# Substitutions in a minibinder against a MarR family regulator

The target is a MarR family DNA-binding transcriptional regulator from Alphaproteobacteria.

Target sequence: MADISRPSTSPGASPLFLREDEIRRGVELLYFGYTRLTNAIDQVLARQGLGRAHHRALYFIARQPDLTVGELLRLLAITKQSLGRVLKELHERDMVITRPGQVDRRQKLLRLTEKGAALEADLFAQLQEKLSAAYVSAGQESVTGFWHVLEGLVPESDRQMVFDLRKDRD

Starting binder sequence: NKELDDALFYVDLFIEIYAGDDGDIDALFAAIYGSDDDDDNSVSEEDLEEFFYYLALAIALLSQ

Folding the sequences together gives this model.
Amino acid sequence: MADISRPSTSPGASPLFLREDEIRRGVELLYFGYTRLTNAIDQVLARQGLGRAHHRALYFIARQPDLTVGELLRLLAITKQSLGRVLKELHERDMVITRPGQVDRRQKLLRLTEKGAALEADLFAQLQEKLSAAYVSAGQESVTGFWHVLEGLVPESDRQMVFDLRKDRD
Amino acid sequence: NKELDDALFYVDLFIEIYAGDDGDIDALFAAIYGSDDDDDNSVSEEDLEEFFYYLALAIALLSQ
């Protein structure tokens, strides 16, 4: 009989899943999982002359209409130069617009056009297909564990911003 | 006028990115005239030239 019952050790103990090989496995699975997931949309984006950076901007503008440019910059964590180029290219393709704020008319609030929203919806449907298949195969407990691990990677300073994306809109 | 709308969009975007919602003139100057130490938040020479191009274009179109 393999008796694996042990008393809990101090926080400094190294359980087997914390060995270097297990940590490397996690790094590799994050890389392969993410890159293969996003490969699904690369051709759709390329037909529009767009890339993954444009997709990320479309995604968050769709999720939070009326974001400011500054708020989007914080969500994307990219350079000002990169965001400027992305938004210019999306606007040239009639996919984003700005509107003045209702309270502070100096604010520039981002929205997708109907064309931008249609592209974002198509891209999400493809991601949804891939993730849904993986979730069904893994089962609920694994999906919940997956979310817990990923949330552990989000810095404390960013957690409110990430959680706010999940709020239902009335 | 699409050409005017695009020029105004880029001018407003540049200001919003580098001066923020409050129009912080000191931050704008720091971004434009800041060090060349590869700070990704400074304005590139190409982006600055493009800003002035669209600003001039917007002025010309509004003057018609």

All structures and effects below are computed predictions, and none has been confirmed by experiment.

## 1. L13->Y and E16->Y

The first mutant changes two residues in the binder's first helix. L13 rests against target V69, G84 and L87, and E16 against target V69 and K108. The pair is flagged for a possible loss of predicted affinity.

No reliable pose emerges. Two large rings may crowd the surface around target V69, although neither substitution can be blamed individually. The starting design remains the parent.

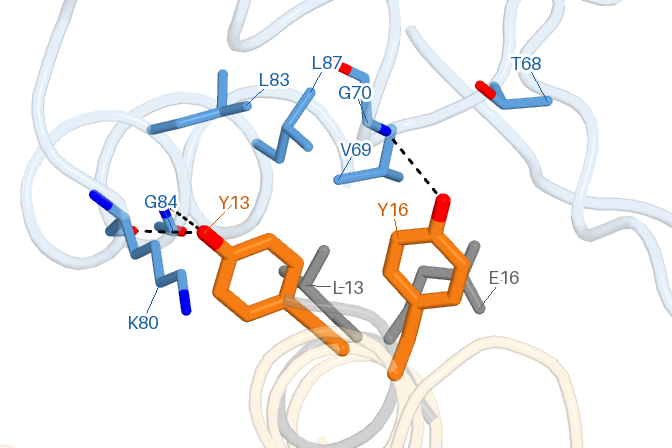
L13->Y and E16->Y near target V69, G84 and L87, with old side chains in gray, new ones in orange and target residues in blue. These views use one predicted model apiece and draw its polar contacts as dashes; the discussion ignores those that don't recur across predictions.

## 2. D37->P

D37 lies in a binder loop and has no stable contact with the target. Modelled against the target, this mutant shows a gain in affinity.

P37 makes no lasting contact either, but binder N41 now packs against target T79 and hydrogen-bonds to the backbone of target K80. Proline restricts the backbone and may hold the loop in a shape that presents N41 well. D37->P is carried forward.

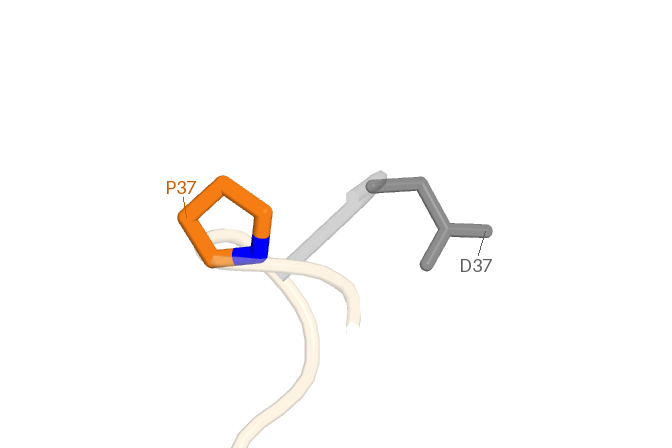
D37->P, with the old binder laid onto the new pose and no target residue close enough to draw.

## 3. F9->L

F9, in the binder's first helix, lies against target H91 and T98. With leucine here, predicted binding moves downward.

L9 keeps H91 but no longer reaches T98. Binder D6 and Y10 lose their contacts with target H91, and binder K2 loses a salt bridge to target D94, while binder D22 gains a backbone hydrogen bond to target R106. The broad aromatic ring probably bridges the target's helix and strand better than leucine can. The parent keeps F9.

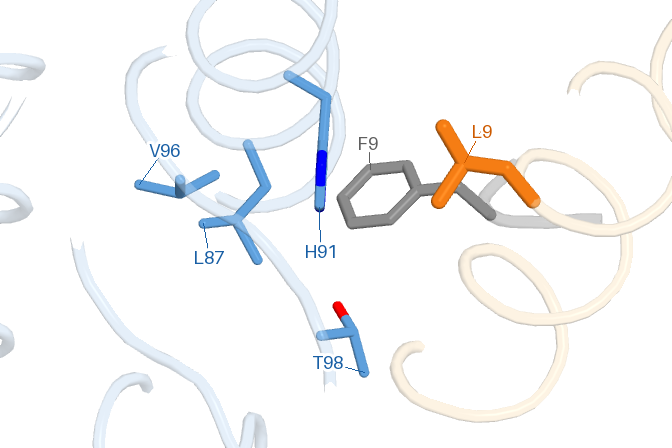
F9->L beside target L87, H91, V96 and T98.

## 4. S42->D

Binder loop residue S42 hydrogen-bonds through its backbone to target Q81. In short, aspartate is expected to bind worse.

The backbone bond survives, and the one loss is the distant salt bridge from binder K2 to target D94. Local contacts do not explain the result, though another charge in an already acidic loop may be unfavorable. S42 stays.

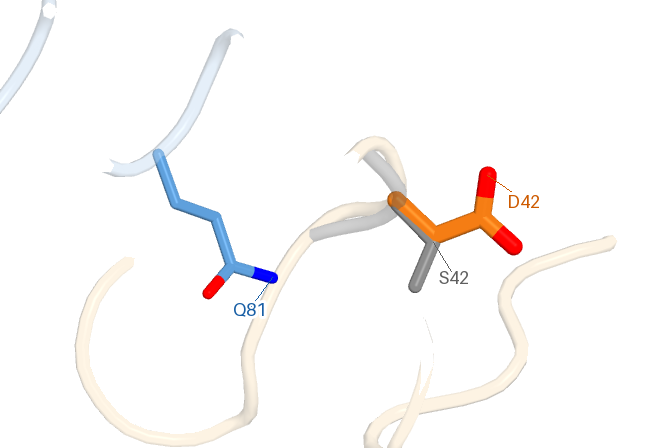
S42->D beside target Q81.

## 5. D40->T

D40, in the same binder loop, sits against target T79. The threonine mutant is predicted to lose affinity.

T40 still touches T79, but binder N41 no longer does, and binder Y10 loses target H91. Threonine branches next to the backbone, which may distort the loop enough to displace its neighbor. The substitution is dropped.

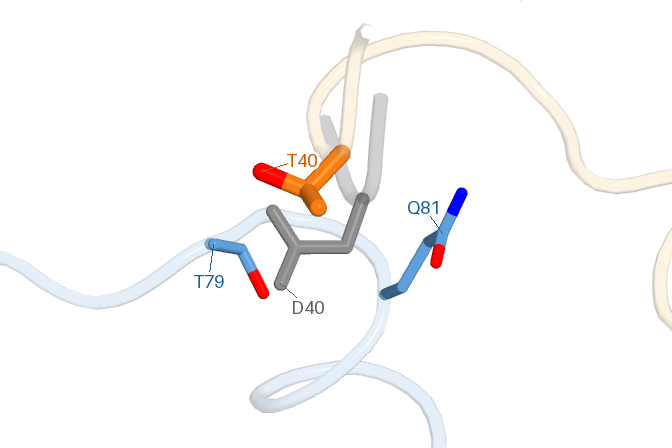
D40->T beside target T79 and Q81.

## 6. L13->F and D47->N

Binder L13 contacts target V69, G84 and L87, while D47, in the binder's third helix, only grazes target Q81. If we introduce both substitutions, we expect much looser binding.

The complex cannot be modelled with confidence. This is the second mutant with a ring at position 13 to lose its pose, which suggests limited room there, but each also carries another substitution. The parent is unchanged.

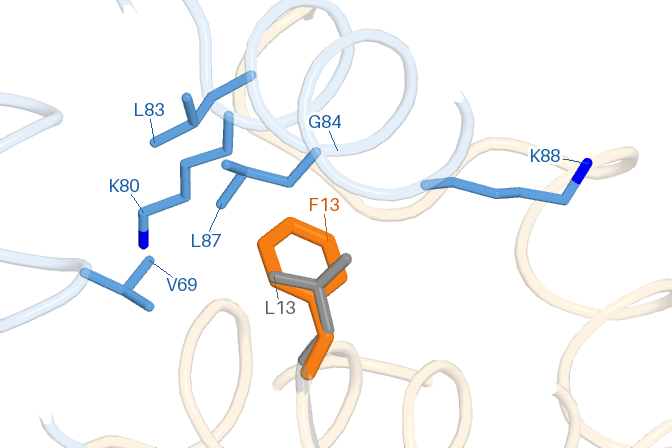
L13->F among target V69, K80, L83, G84, L87 and K88.

## 7. I17->L

I17, in the binder's first helix, contacts target V69 and K80. Leucine is flagged for a possible gain in predicted affinity.

L17 retains both partners, reaches target L83 and adds a backbone hydrogen bond to target K80, although the salt bridge from binder K2 to target D94 disappears. Moving the branch one carbon outward seems to let a side chain of the same size settle further into this hydrophobic patch. This mutant becomes the parent.

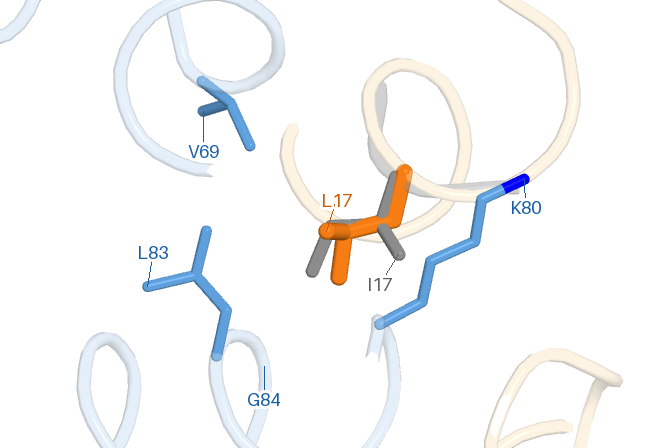
I17->L among target V69, K80, L83 and G84.

## 8. F9->I

Binder F9, which spans target H91 and T98, is replaced by isoleucine. Modelled against the target, the mutant shows a large loss in affinity.

Like leucine, I9 holds only H91. Both results suggest that hydrophobicity is not enough without the ring's reach, and isoleucine's poorer fit to a helix may add to the cost. F9 is retained.

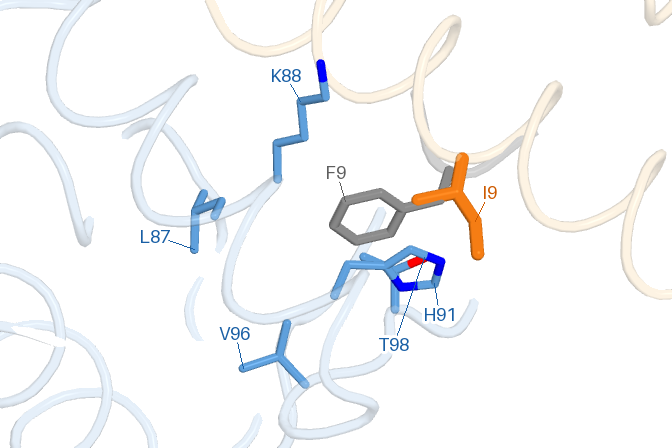
F9->I beside target L87, K88, H91, V96 and T98.

## 9. D6->T and D40->L

D6, in the binder's first helix, hydrogen-bonds to target H91. Binder D40 touches target T79 and, in the current parent, shares a backbone-to-backbone hydrogen bond with target Q81. For this pair, the predicted direction of binding is sharply downward.

No credible pose remains. Threonine may fail to replace the bond to H91, or leucine may suit the polar loop poorly, and the two effects cannot be separated. Neither substitution is kept.

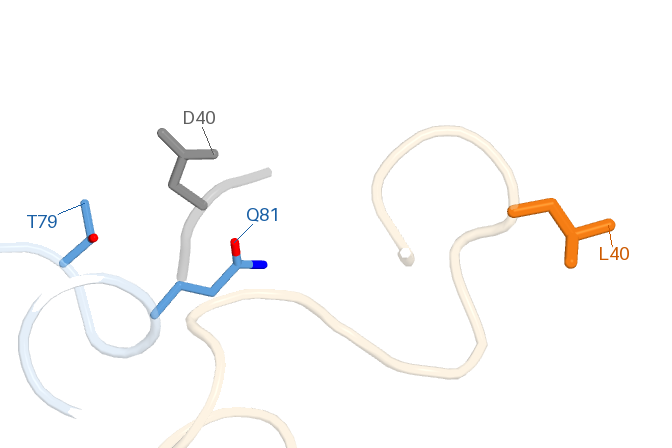
D40->L near target T79 and Q81, with the mutant laid onto the earlier design's pose.

## 10. V43->L

Binder loop residue V43 makes only marginal contact with target Q81. The short prediction for leucine is worse binding.

L43 is just as peripheral, yet binder Y10 loses target H91 and binder L17 loses target L83. The larger side chain may alter how the loop sits against the binder's own helices, shifting the interface indirectly. V43 stays.

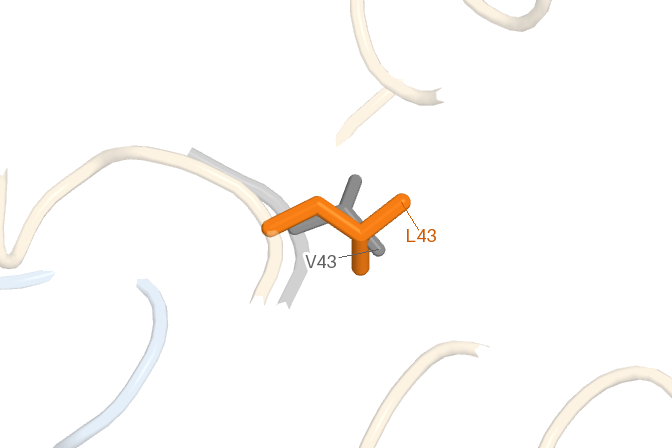
V43->L, with no target residue close enough to draw.

## 11. S44->T

S44, next along the binder loop, also just brushes target Q81. The threonine mutant is expected to keep roughly the affinity of the parent.

T44 packs more fully against Q81, presumably through its extra methyl group. Such a small contact with a flexible polar side chain appears to be worth little, and the parent keeps serine.

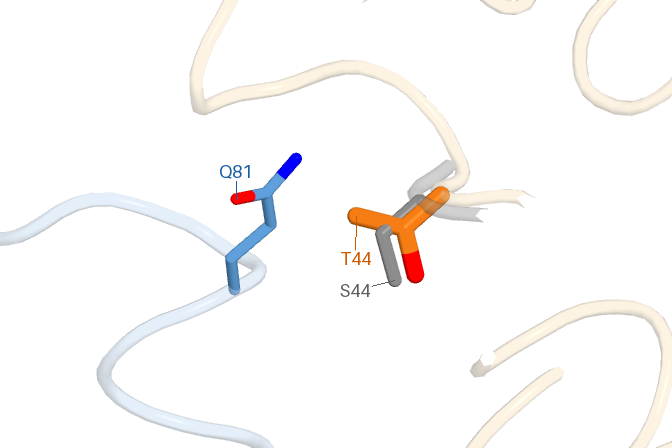
S44->T beside target Q81.

## 12. F9->L and S42->F

Binder F9 covers target H91 and T98, and the backbone of binder S42 bonds to target Q81. With both replaced, we expect far looser binding.

The model finds no dependable pose. F9->L is already unfavorable alone in an earlier parent, and a bulky ring in the loop may compound the loss, but S42->F is not isolated. Both are discarded.

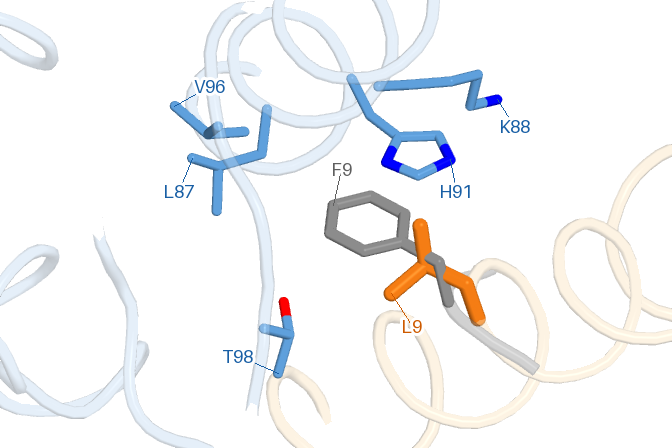
F9->L beside target L87, K88, H91, V96 and T98.

## 13. L17->Y

Binder L17 contacts target V69, K80 and L83 and makes a backbone hydrogen bond to K80. Tyrosine raises a flag for a large loss of predicted affinity.

The mutant has no trustworthy pose. A patch that accommodates isoleucine and leucine is probably too confined for a rigid ring with a polar tip. L17 remains.

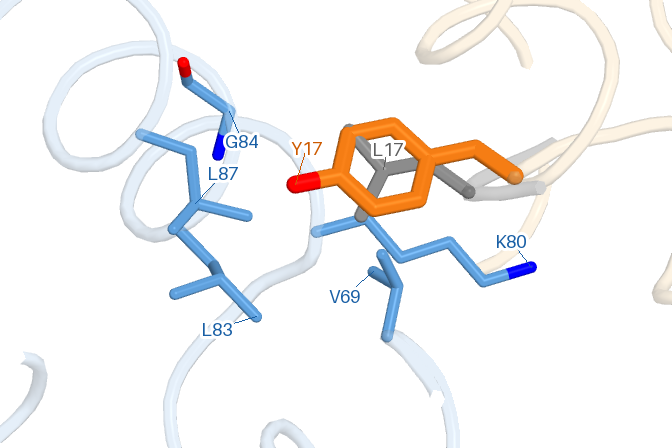
L17->Y among target V69, K80, L83, G84 and L87.

## 14. D40->T

This substitution returns in the parent containing L17, where binder D40 touches target T79 and pairs its backbone with that of target Q81. Modelled against the target, the mutant again loses affinity.

T40 keeps T79 but gives up the backbone bond, while binder Y10 loses target H91 and binder L17 loses target L83. This supports the inference that branching near the backbone disturbs the loop. D40 stays.

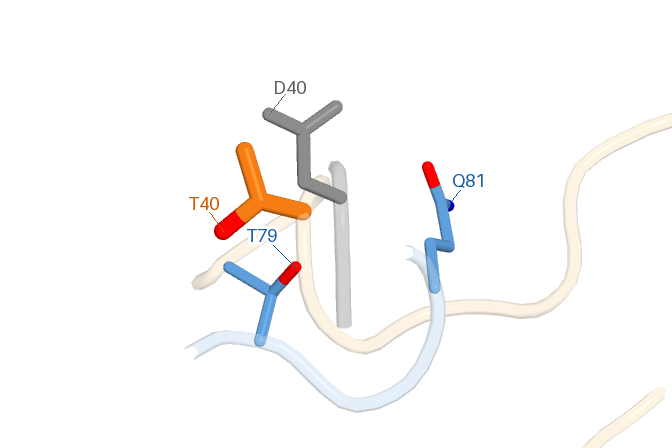
D40->T near target T79 and Q81.

## 15. D40->G

Glycine removes the side chain of binder D40, the residue that contacts target T79 and bonds by its backbone to target Q81. Predicted binding shows no clear movement in either direction.

G40 loses the packing on T79 but forms backbone-to-backbone hydrogen bonds with both target K80 and Q81. The charge therefore seems dispensable, and backbone geometry may matter more. The parent is unchanged.

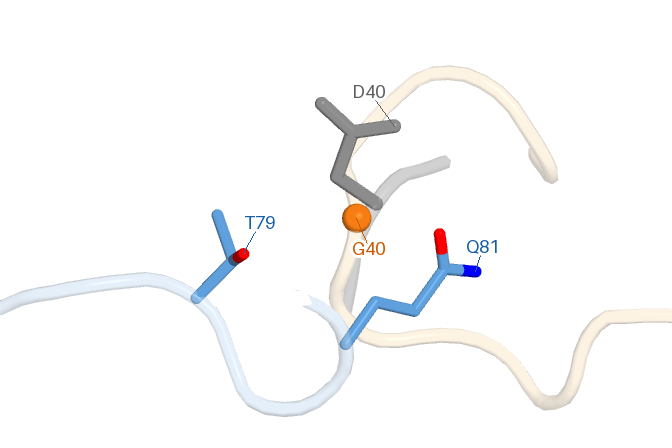
D40->G beside target T79 and Q81.

## 16. Y10->H and D40->E

Y10, in the binder's first helix, lies against target K88 and H91, and binder D40 engages target T79 and the backbone of target Q81. In brief, the pair is predicted to bind better.

H10 contacts only K88. E40 preserves the backbone bond and packs against both T79 and Q81, and binder F9 gains target V96. Glutamate may add reach without constraining the loop, and the smaller histidine may let F9 settle. Neither can take the credit alone, and both are carried forward.

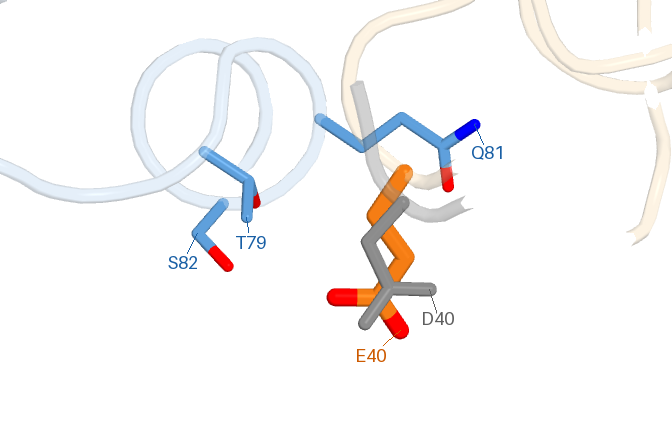
D40->E beside target T79, Q81 and S82.

## 17. E16->S

E16, in the binder's first helix, rests against target V69 and K108. The serine mutant is predicted to gain affinity.

S16 touches only V69, and binder L17 loses its backbone bond to target K80. However, binder D21 now packs against target T68 and hydrogen-bonds to both T68 and the backbone of target G70. A shorter side chain probably lets the loop after the helix draw closer to the target. This mutant is the new parent.

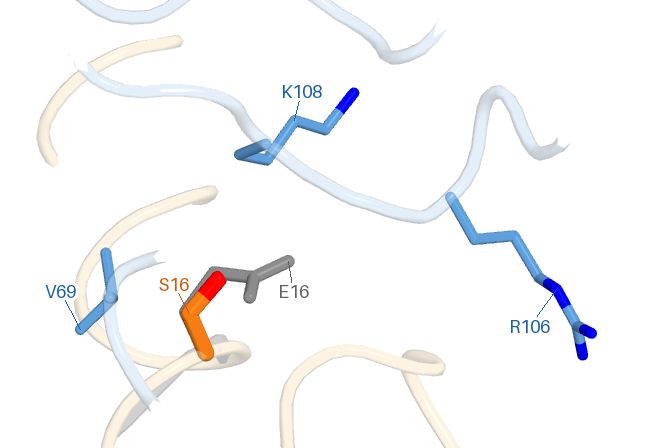
E16->S near target V69, R106 and K108.

## 18. L13->I

In this parent, binder L13 contacts target V69, L87 and K88. If we introduce isoleucine, we expect binding to hold about steady.

I13 retains only L87, but binder F9 gains target I97, binder D12 hydrogen-bonds to target T98, and binder L17 recovers its backbone bond to target K80. These adjustments appear to offset the lost packing. The parent keeps L13.

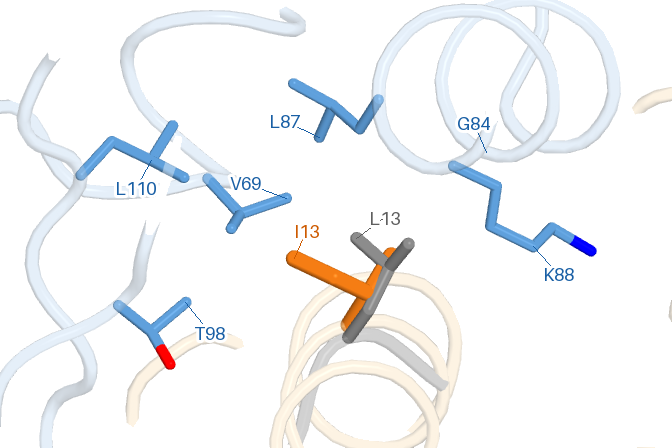
L13->I among target V69, G84, L87, K88, T98 and L110.

## 19. L17->H

Binder L17, seated against target V69, K80 and L83, is replaced by histidine. The mutant is flagged for a large drop in predicted affinity.

As with tyrosine, no convincing pose is found. Histidine is the smaller ring, so polarity and flat shape may count against it as much as bulk. L17 is retained.

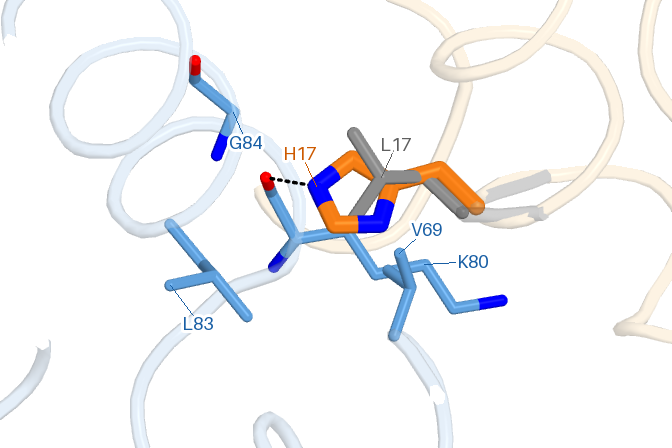
L17->H among target V69, K80, L83 and G84.

## The resulting design

The best design overall is mutant 17, which carries Y10->H, E16->S, I17->L, D37->P and D40->E. Its interface is modelled with confidence, and it is predicted to bind far better than the starting design.

Final binder sequence: NKELDDALFHVDLFISLYAGDDGDIDALFAAIYGSDPDDENSVSEEDLEEFFYYLALAIALLSQ

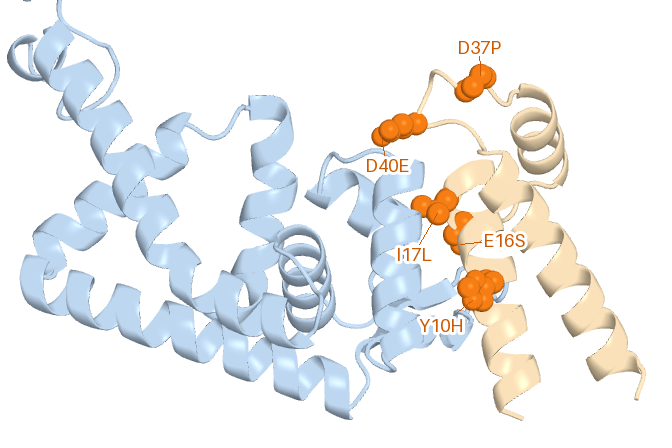
The whole final complex, with the target in pale blue, the binder in pale orange and side chains that differ from the start as orange spheres.

## What the predictions favor

The binder's first helix carries the hydrophobic center of the interface. The predictions favor phenylalanine at position 9, against target L87, H91, V96 and T98, and leucine at 17, against target V69, K80 and L83. Position 13 accepts leucine or isoleucine beside target L87. A small serine at 16 is preferred to glutamate, apparently because it lets binder D21 reach target T68 and G70.

Polar contacts surround this center, though their individual value is not isolated. Binder D6 hydrogen-bonds to target H91, binder D12 forms a salt bridge with target K108, and binder D47 and E50 do so with target K88. Binder residues 39 to 42 meet target T79, K80 and Q81 largely through hydrogen bonds involving backbone atoms. In this loop the predictions favor proline at 37 and glutamate at 40, the latter tested only with histidine at 10.

The predictions argue against leucine or isoleucine at binder position 9, polar rings at 17, threonine at 40, aspartate at 42 and leucine at 43. Aromatic residues at 13 also look unfavorable, although that evidence comes only from double mutants.